# Mutating an antibody against a mycobacterial DUF732 domain

The surface this antibody covers is mostly helical. Small alanines lie along it, with acidic side chains and a lysine toward one end and a hydrophobic patch toward the other. It belongs to a DUF732 domain-containing protein from the Mycobacterium ulcerans group.

Target sequence: MPTHDAFLVALGKAGITYPDAARAIAAAKWICQQVNNGTQTVDVVKQVQSSNSGLQEDGAAKFTAIAANAYCPAILSGHGANPPG

Starting antibody Fv: VH: EVQLQESGPSLVKPSQTLSLTCSVTGDSITKNSWSWIRKFPGNKLEYMGYITDDGGTGYHPSLKSRISITRDTSKNQYYLQLNSVTTEDTATYYCARSGLDYWGQGTSVTVSS VL: DIVLTQSPATLSVTPGDSVSLSCRASQSVGIFLHWYQQKSHESPRLLIKYIFVRNSGIPSRFSGSGSGTDFTLSINSVETEDFGMYFCQQSEEEPYTFGGGTKLEIK

The two are predicted to dock like this:
Amino acid sequence: MPTHDAFLVALGKAGITYPDAARAIAAAKWICQQVNNGTQTVDVVKQVQSSNSGLQEDGAAKFTAIAANAYCPAILSGHGANPPG
Amino acid sequence: EVQLQESGPSLVKPSQTLSLTCSVTGDSITKNSWSWIRKFPGNKLEYMGYITDDGGTGYHPSLKSRISITRDTSKNQYYLQLNSVTTEDTATYYCARSGLDYWGQGTSVTVSS
Amino acid sequence: DIVLTQSPATLSVTPGDSVSLSCRASQSVGIFLHWYQQKSHESPRLLIKYIFVRNSGIPSRFSGSGSGTDFTLSINSVETEDFGMYFCQQSEEEPYTFGGGTKLEIK
């Protein structure tokens, strides 16, 4: 299954709504960039929450993990850096 | 800050009904889902069930025939009722917000003659 | 039911040691794997949710990793207040289940 389709399906199963698919995907890629650059997950989640006023902290945390699993699964293994930019 | 507090009896006789109350402050029980969890002797945790923001419930299959979770939105409380208890229901009972990010202090319940 | 198997059952360490606690699921739980700490006479405390997202207020020495069925809680430089029980929990499918726990104790 294509990565974008799997990602959007996972958001739907988690009960996370989004304004449109392109913005959700862009947010997911932004999350991956932040974590790969060393930003702490607490801070990434706060930013996701603050940028999406309808999203509670747990929803933002869930979105962050779904995004990482879809687009940057290496950071889930404890190796967060992505050597090529 | 969200706080939860369990209350109820610490001793219940076999075949009786265990009834516990969770009092919630700092959040409305109609805006989240709420859970009951118990810890048996030997440090085994069991997720018993939940009540949703609109009053729907879900129960652990092994308890489904004897468990009931209800609420009183005017008191901001939700309740556990466990019928026909046996000594195997002896545990510490916790209420918790869904996501298990806030827990009550726990209440120890012994089922004994 | 999804069975979560934690190992080791007990881990004896000196403050300052770094440790890893294992949780293995009987089938994939996706991202729905969470970690709790419970000290004697206290309620469980949520440490990590969704594999790697640290809960608010949790020290940065705690981190989570893993995928699919194999998950790890890491504590970098154990402090005296970290001794106690650690549980993993899955919320992928009902009934939600907990692991049997790992006791972290002073050597």
């Amino acid at each position: 299954m294509p990565t974008h389709d799997a990602f959007l399906v996972a958001l739907g199963k988690a009960g996370i709504t989004y304004p449109d698919a392109a913005r959700a995907i862009a947010a997911a890629k932004w999350i991956c960039q932040q974590v790969n650059n060393g930003t702490q997950t607490v801070d990434v989640v706060k930013q996701v929450q603050s940028s999406n006023s309808g999203l509670q902290e747990d929803g933002a945390a869930k979105f962050t993990a779904i995004a990482a699993n879809a687009y940057c699964p290496a950071i889930l293994s404890g190796h967060g850096a992505n050597p090529p930019g | 800050e969200v706080q939860l507090q369990e209350s109820g009896p610490s001793l219940v006789k076999p075949s009786q009904t265990l009834s516990l109350t969770c009092s919630v402050t700092g959040d409305s029980i109609t805006k989240n889902s709420w859970s009951w969890i118990r810890k048996f002797p030997g440090n085994k945790l069991e997720y018993m069930g939940y009540i949703t923001d609109d009053g729907g419930t879900g129960y652990h299959p092994s308890l489904k025939s004897r468990i009931s979770i209800t609420r009183d939105t005017s008191k901001n409380q939700y309740y556990l009722q466990l019928n026909s208890v046996t000594t195997e229901d002896t545990a510490t009972y916790y209420c918790a917000r869904s996501g298990l990010d806030y827990w009550g202090q726990g209440t120890s319940v012994t089922v004994s003659s | 039911d999804i069975v979560l198997t934690q190992s080791p059952a007990t881990l004896s360490v000196t403050p300052g040691d770094s440790v890893s606690l294992s949780c293995r699921a009987s089938q994939s739980v996706g991202i729905f794997l969470h970690w709790y700490q419970q000290k004697s006479h206290e309620s469980p405390r949520l440490l990590i949710k969704y594999i790697f997202v640290r809960n608010s207020g949790i020290p940065s020495r705690f981190s989570g990793s893993g995928s699919g069925t194999d998950f790890t809680l890491s504590i970098n430089s154990v402090e005296t207040e970290d001794f106690g029980m650690y549980f993993c929990q899955q919320s992928e499918e009902e009934p939600y289940t907990f692991g049997g726990g790992t006791k972290l104790e002073i050597k």

The structures are all computed, and every statement about binding comes from a predicted assessment of the interface, not a measurement.

Antibody residues carry H: for heavy or L: for light, numbered sequentially along each chain rather than by an antibody scheme. Target residues have no prefix. At the start, the light chain meets the target through CDR-L1, CDR-L2 and nearby framework. In each trial, a script mutates the parent sequence, meaning the best design so far.

## Trial 1: L:G30D and L:N55Q

Neither L:G30 in CDR-L1 nor L:N55 in CDR-L2 has a steady target contact. One gains a carboxylate, and the other a longer amide side chain.

The pair comes out ahead in the prediction, and both mutations enter the parent sequence. L:D30 hydrogen-bonds to N69, while L:Q55 only grazes V42 and E57. The new bond is the likelier contributor, though this trial cannot separate the two.

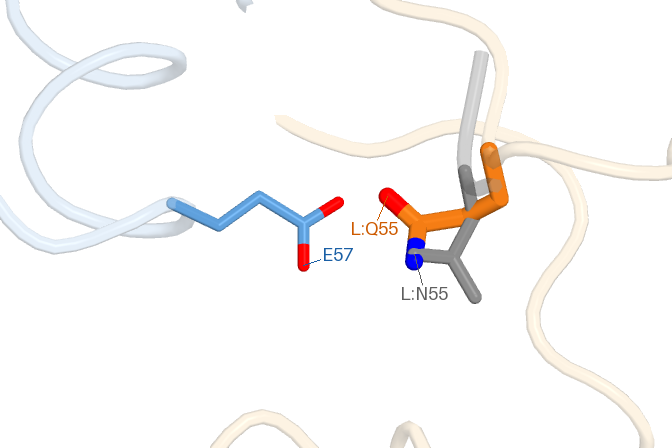
L:N55Q near target E57, with the old side chain gray, the new one orange and the target blue. Here and below, any dashes link polar atoms that lie close in one sampled model; the description keeps to bonds found in a majority of the models.

## Trial 2: L:D30L

Leucine replaces the aspartate that bonds to N69, offering similar size without the polarity.

Predicted affinity is far lower, so L:D30 stays. The leucine finds no steady contact. It cannot accept a hydrogen bond from the N69 amide, and apparently offers nothing in exchange.

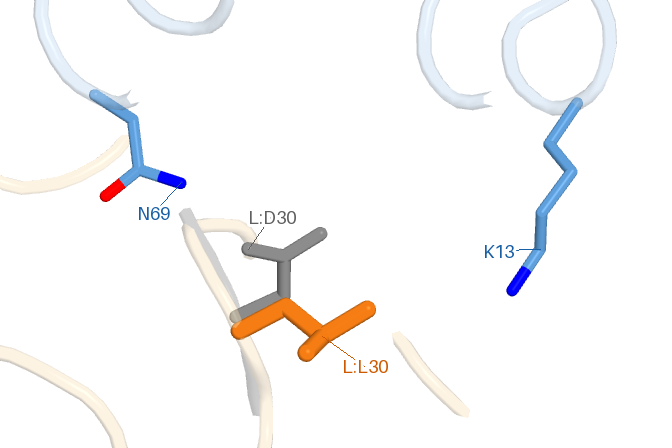
L:D30L with target K13 and N69.

## Trial 3: L:F32D and L:F52L

L:F32 in CDR-L1 rests against K62. L:F52 in CDR-L2 covers the patch formed by T41, A65, A68, I75 and L76. Both rings give way to smaller side chains.

This variant scores below the parent sequence and is dropped. L:D32 forms a salt bridge with K62. L:L52 keeps A65, I75 and L76 and makes a backbone hydrogen bond to T41, but misses A68. Meanwhile, L:I31 shifts from A65 to K62, and L:S65 leaves S77. An exposed salt bridge may not repay the altered packing, but either mutation could be responsible.

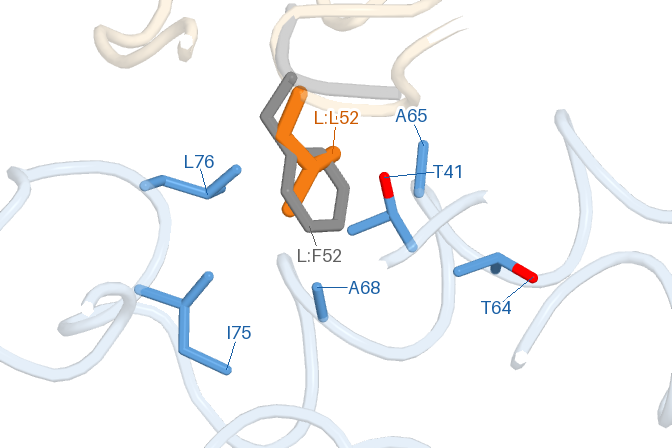
L:F52L among target T41, T64, A65, A68, I75 and L76.

## Trial 4: L:I51M and L:S56W

These CDR-L2 residues sit at the margin, L:I51 brushing L76 and L:S56 brushing V42. The replacements are a flexible methionine and a bulky tryptophan.

Together they are predicted to impair binding severely, and neither is kept. The complex cannot be modelled with confidence. Tryptophan might crowd the rim or methionine might reshape the loop, but no reliable contacts are available to tell.

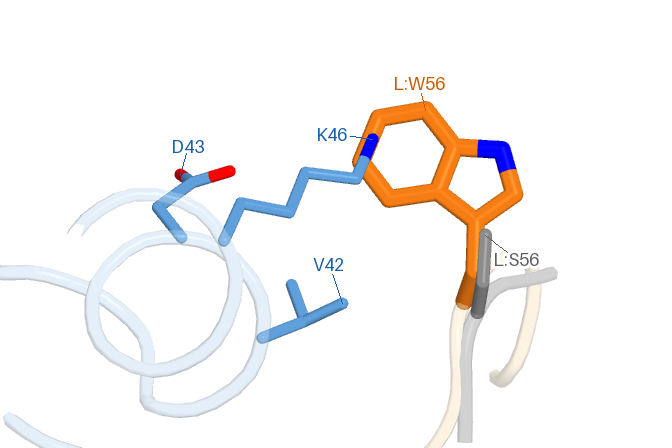
L:S56W beside target V42, D43 and K46.

## Trial 5: L:F32Y and L:Y50F

A hydroxyl is added to L:F32, which lies against K62, and removed from L:Y50. That CDR-L2 tyrosine hydrogen-bonds to D58 and packs against D58, A61, K62 and A65.

The variant falls far behind in the prediction and is set aside. Its placement on the target is uncertain. Losing the donor to D58 is a plausible cause, although the added hydroxyl could also matter.

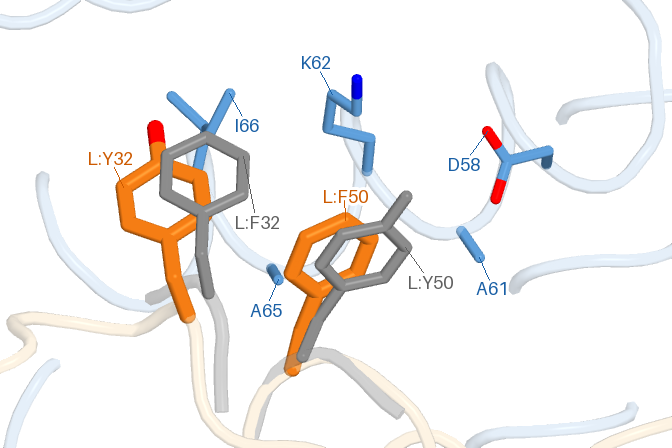
L:Y50F and L:F32Y with target D58, A61, K62, A65 and I66.

## Trial 6: L:I31V

L:I31 in CDR-L1 lies against A65, I66 and N69. Valine keeps its branched shape but is one carbon smaller.

Predicted affinity is about the same, and the parent sequence keeps isoleucine. Valine still reaches A65 and N69, which suggests that the contact with I66 is dispensable.

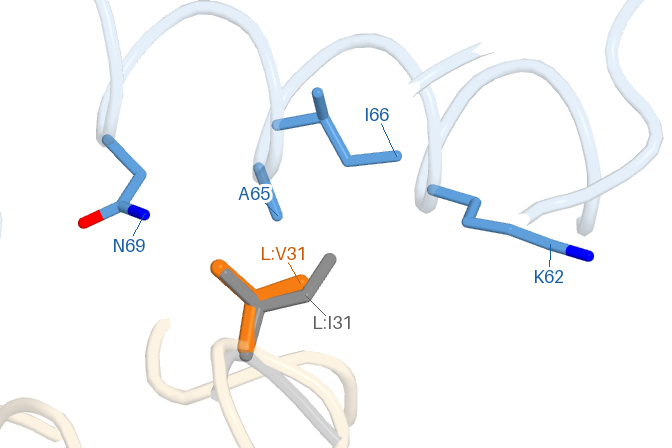
L:I31V with target K62, A65, I66 and N69.

## Trial 7: L:F32L

The phenylalanine resting on K62 becomes leucine, which is hydrophobic but not aromatic.

The prediction hardly moves, and L:F32 remains. Leucine makes only glancing contact with K62, so close packing of a ring against this lysine seems to add little.

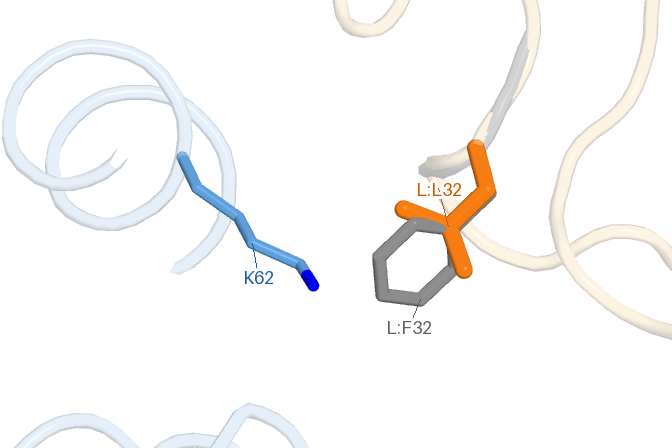
L:F32L next to target K62.

## Trial 8: L:Y50D

Aspartate replaces the tyrosine that bonds to D58 and spans A61, K62 and A65.

The mutant scores far below the parent sequence and is discarded. No dependable binding arrangement emerges. A short carboxylate would give up the ring's packing and bring negative charge near D58, and either could be costly.

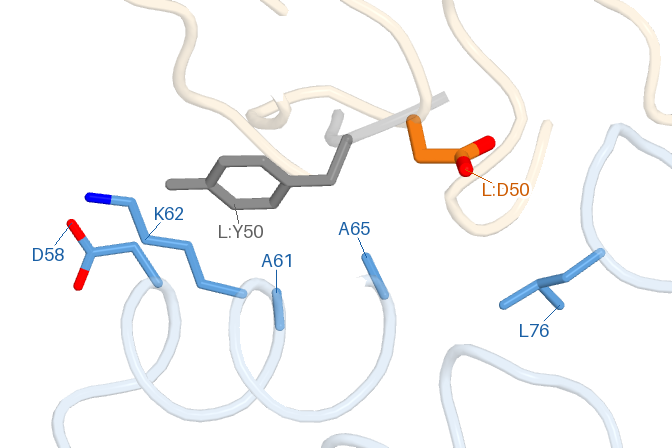
L:Y50D with target D58, A61, K62, A65 and L76.

## Trial 9: L:F52R and L:S56Y

Arginine takes the place of L:F52 on the patch around A68, I75 and L76. Tyrosine replaces L:S56, which just reaches V42.

Predicted affinity drops steeply, leaving the parent sequence unchanged. The antibody's position is no longer well defined. A charge on a hydrophobic patch is a reasonable suspect, but so is another large ring at L:56.

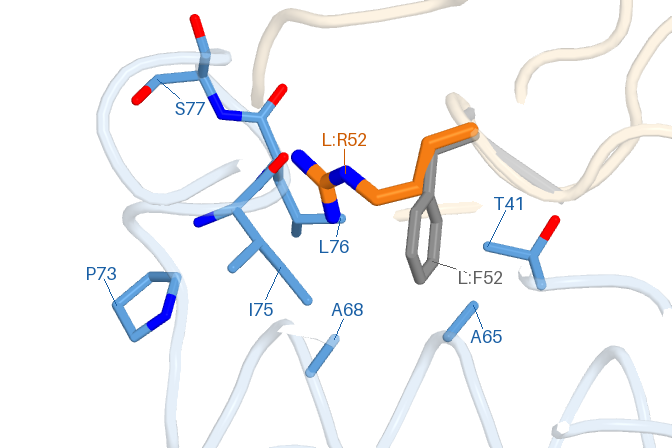
L:F52R laid onto the earlier design's pose, with target T41, A65, A68, P73, I75, L76 and S77.

## Trial 10: L:F52L and L:V53I

Leucine again replaces the ring covering T41, A65, A68, I75 and L76. Its CDR-L2 neighbour L:V53, which touches A61, grows to isoleucine.

The combination comes out far behind in the prediction and is not retained. L:I53 adds contacts with V45 and T64. L:L52 makes a backbone hydrogen bond to T41 and packs on A65 and L76, but misses A68 and I75. L:Y50 also loses A65, and L:S65 loses S77.

Both variants carrying L:F52L give up A68 and S77, hinting that the ring helps seat the loop. Neither tests that mutation alone.

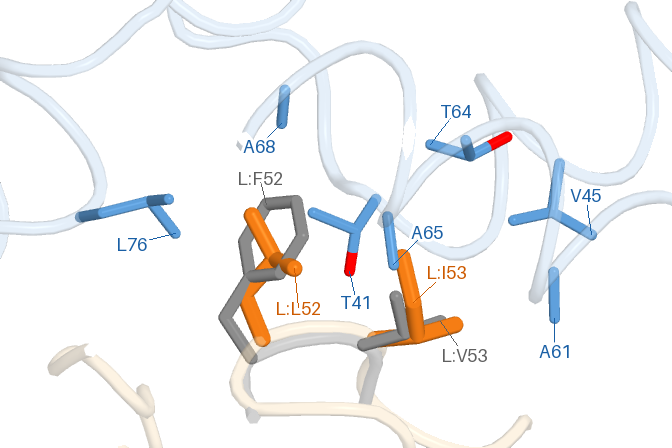
L:F52L and L:V53I with target T41, V45, A61, T64, A65, A68 and L76.

## Trial 11: H:K31S

H:K31 in CDR-H1 has no steady contact with the target. Serine removes its length and positive charge.

The variant scores about level with the parent sequence, which keeps the lysine. Serine makes no steady contact either, as fits a position outside the interface.

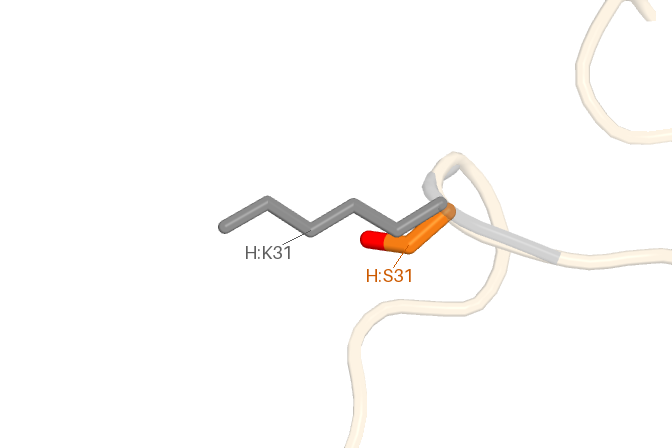
H:K31S, with no target residue close enough to be drawn.

## Trial 12: L:Y50F

This time the hydroxyl that bonds to D58 is removed alone, leaving the ring that lies along A61, K62 and A65.

That single change is predicted to impair binding sharply, so tyrosine stays. The modelled complex becomes unreliable. L:Y50F is therefore enough to account for trial 5, and the hydrogen bond to D58 probably helps fix the antibody in place.

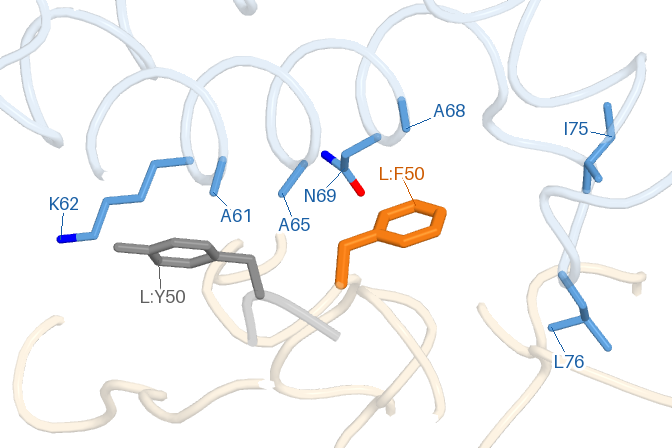
L:Y50F with target A61, K62, A65, A68, N69, I75 and L76.

## Trial 13: H:G99N and L:I31V

H:G99 in CDR-H3, which has no steady target contact, gains an amide side chain. L:I31, against A65, I66 and N69, is again shortened to valine.

Predicted affinity is higher, and both mutations join the parent sequence. L:V31 holds A65 and N69, while H:N99 lightly touches D58. Since L:I31V alone made little difference, the asparagine probably supplies the gain, although so faint a contact does not fully explain it.

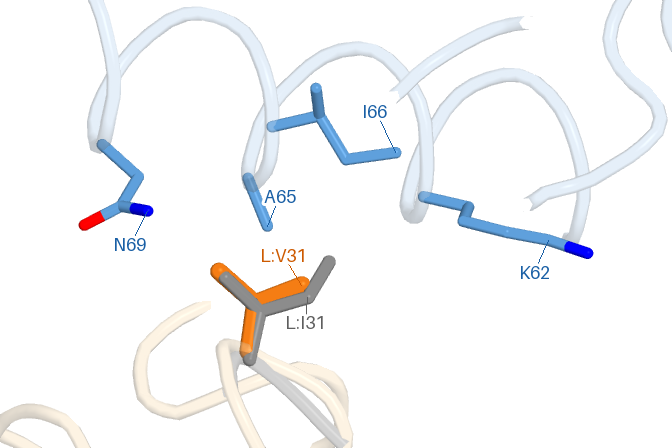
L:I31V beside target K62, A65, I66 and N69.

## Trial 14: L:V31W and L:Y50V

Tryptophan replaces the valine on A65 and N69. Valine, in turn, replaces the tyrosine that bonds to D58 and packs along the same helix.

The design scores far below the parent sequence and goes no further. It has no trustworthy fit to the target. Valine lacks both the ring and the hydroxyl, which could explain the loss without any help from the tryptophan.

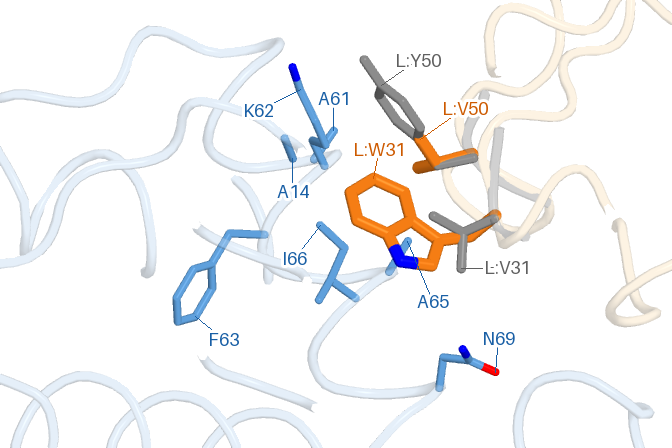
L:V31W and L:Y50V laid onto the earlier design's pose, with target A14, A61, K62, F63, A65, I66 and N69.

## Trial 15: H:N99M and L:F52Y

H:N99, in light contact with D58, becomes methionine. L:F52 gains a hydroxyl where it covers T41, A65, A68, I75 and L76.

The pair lands well behind in the prediction, and neither is carried forward. The interface cannot be placed with confidence. Each mutation may be a chemical mismatch, with a hydroxyl on hydrophobic surface and a nonpolar chain beside an acid, but their effects cannot be separated.

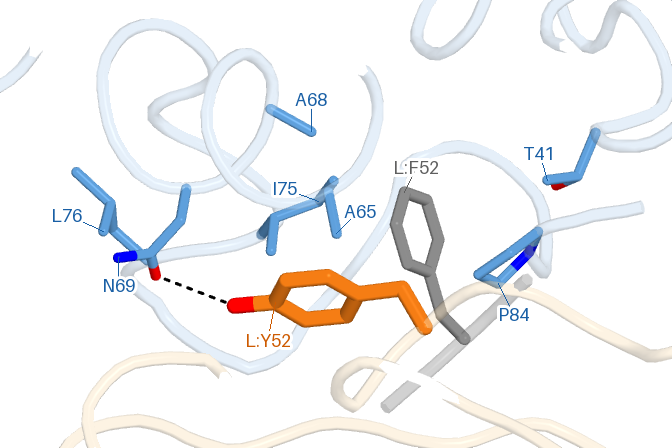
L:F52Y with target T41, A65, A68, N69, I75, L76 and P84.

## Trial 16: L:R54S

L:R54 in CDR-L2 hydrogen-bonds to Q40 and makes a backbone hydrogen bond to T41. Serine is much shorter and uncharged.

The mutation is predicted to improve binding and becomes part of the parent sequence. The Q40 bond disappears, the T41 bond survives, and framework residue L:K49 packs against A61, as it does in the starting design. Perhaps holding a long, flexible arginine in place costs more than its bond to Q40 returns.

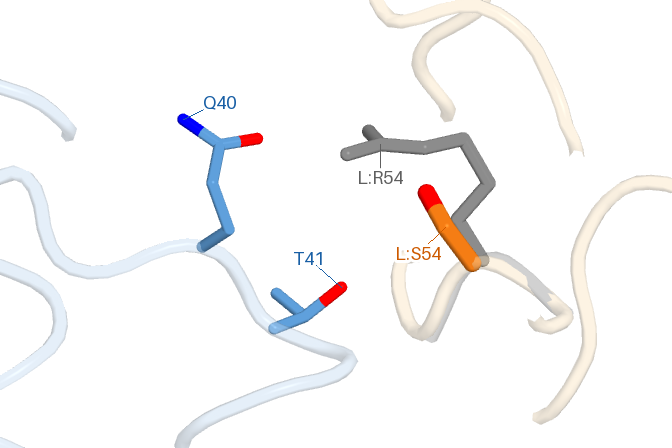
L:R54S with target Q40 and T41.

## Trial 17: L:Y50R

Arginine, which could in principle pair with an acid, replaces the tyrosine that bonds to D58 and lies over A61, K62 and A65.

Predicted affinity is much lower, and L:Y50 is retained. No convincing arrangement of the complex is found. Given the other substitutions here, the site seems to need a hydrogen-bond donor held on a rigid ring. Arginine would also put positive charge near K62.

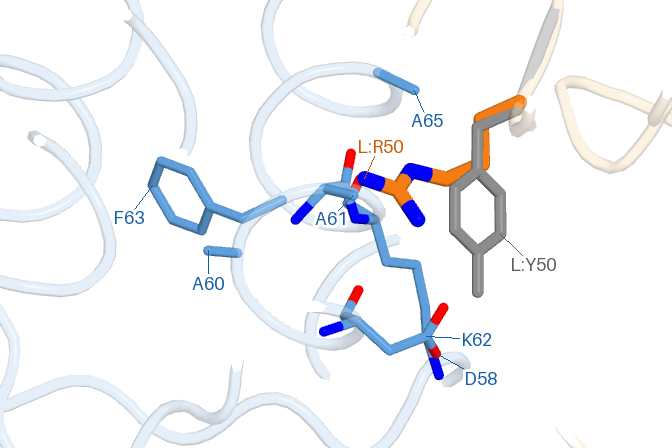
L:Y50R laid onto the earlier design's pose, with target D58, A60, A61, K62, F63 and A65.

## Trial 18: L:D30F and L:S56A

Phenylalanine replaces the aspartate bonded to N69. L:S56, at the edge of V42, loses its hydroxyl.

This variant scores below the parent sequence and is not adopted. L:F30 packs against A10, I66 and N69, and L:A56 still skims V42. However, the hydrogen bond to N69 is gone, and L:K49 loses both its E57 salt bridge and its A61 contact. New packing may only partly replace the polar contacts, though L:S56A could share in the decline.

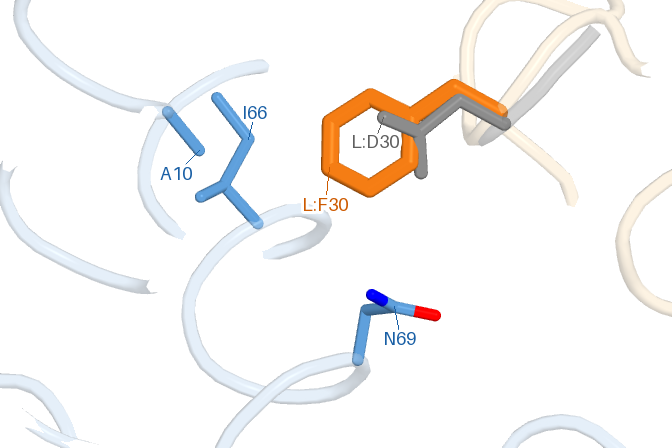
L:D30F with target A10, I66 and N69.

## The resulting design

The best design overall comes from trial 16 and carries H:G99N, L:G30D, L:I31V, L:R54S and L:N55Q. It is far ahead of the starting antibody in the prediction, with a confidently modelled interface.

Its sequence: VH: EVQLQESGPSLVKPSQTLSLTCSVTGDSITKNSWSWIRKFPGNKLEYMGYITDDGGTGYHPSLKSRISITRDTSKNQYYLQLNSVTTEDTATYYCARSNLDYWGQGTSVTVSS VL: DIVLTQSPATLSVTPGDSVSLSCRASQSVDVFLHWYQQKSHESPRLLIKYIFVSQSGIPSRFSGSGSGTDFTLSINSVETEDFGMYFCQQSEEEPYTFGGGTKLEIK

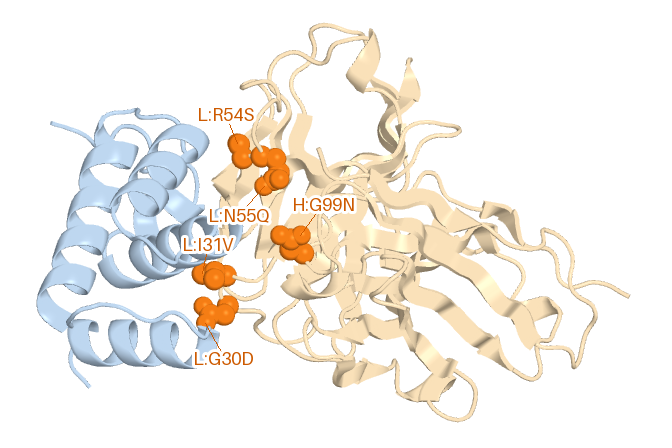
The whole final complex, with the target pale blue, the antibody pale orange and side chains that differ from the start as orange spheres.

## What this target wants from a binder

The predictions most clearly favor tyrosine at L:50, donating a hydrogen bond to D58 while its ring covers A61, K62 and A65. They also favor aspartate at L:30 as a polar partner for N69. Phenylalanine at L:52 appears to suit the patch around A68, I75 and L76, although every replacement there comes with a second mutation.

Around these positions, the predictions favor a small serine at L:54 that preserves the backbone bond to T41, and probably asparagine at H:99, which rests against D58 in the final model. Isoleucine or valine serves at L:31, and phenylalanine or leucine at L:32. The framework contributes salt bridges from L:K49 to E57 and D58, packing of L:S65 on S77, and a backbone bond between L:G66 and L76, but those antibody positions are untested.

The changes to avoid, by these predictions, are replacing L:Y50, even with phenylalanine, and putting hydrophobic side chains at L:30. Paired mutations also advise caution with smaller or more polar residues at L:52 and large rings at L:56.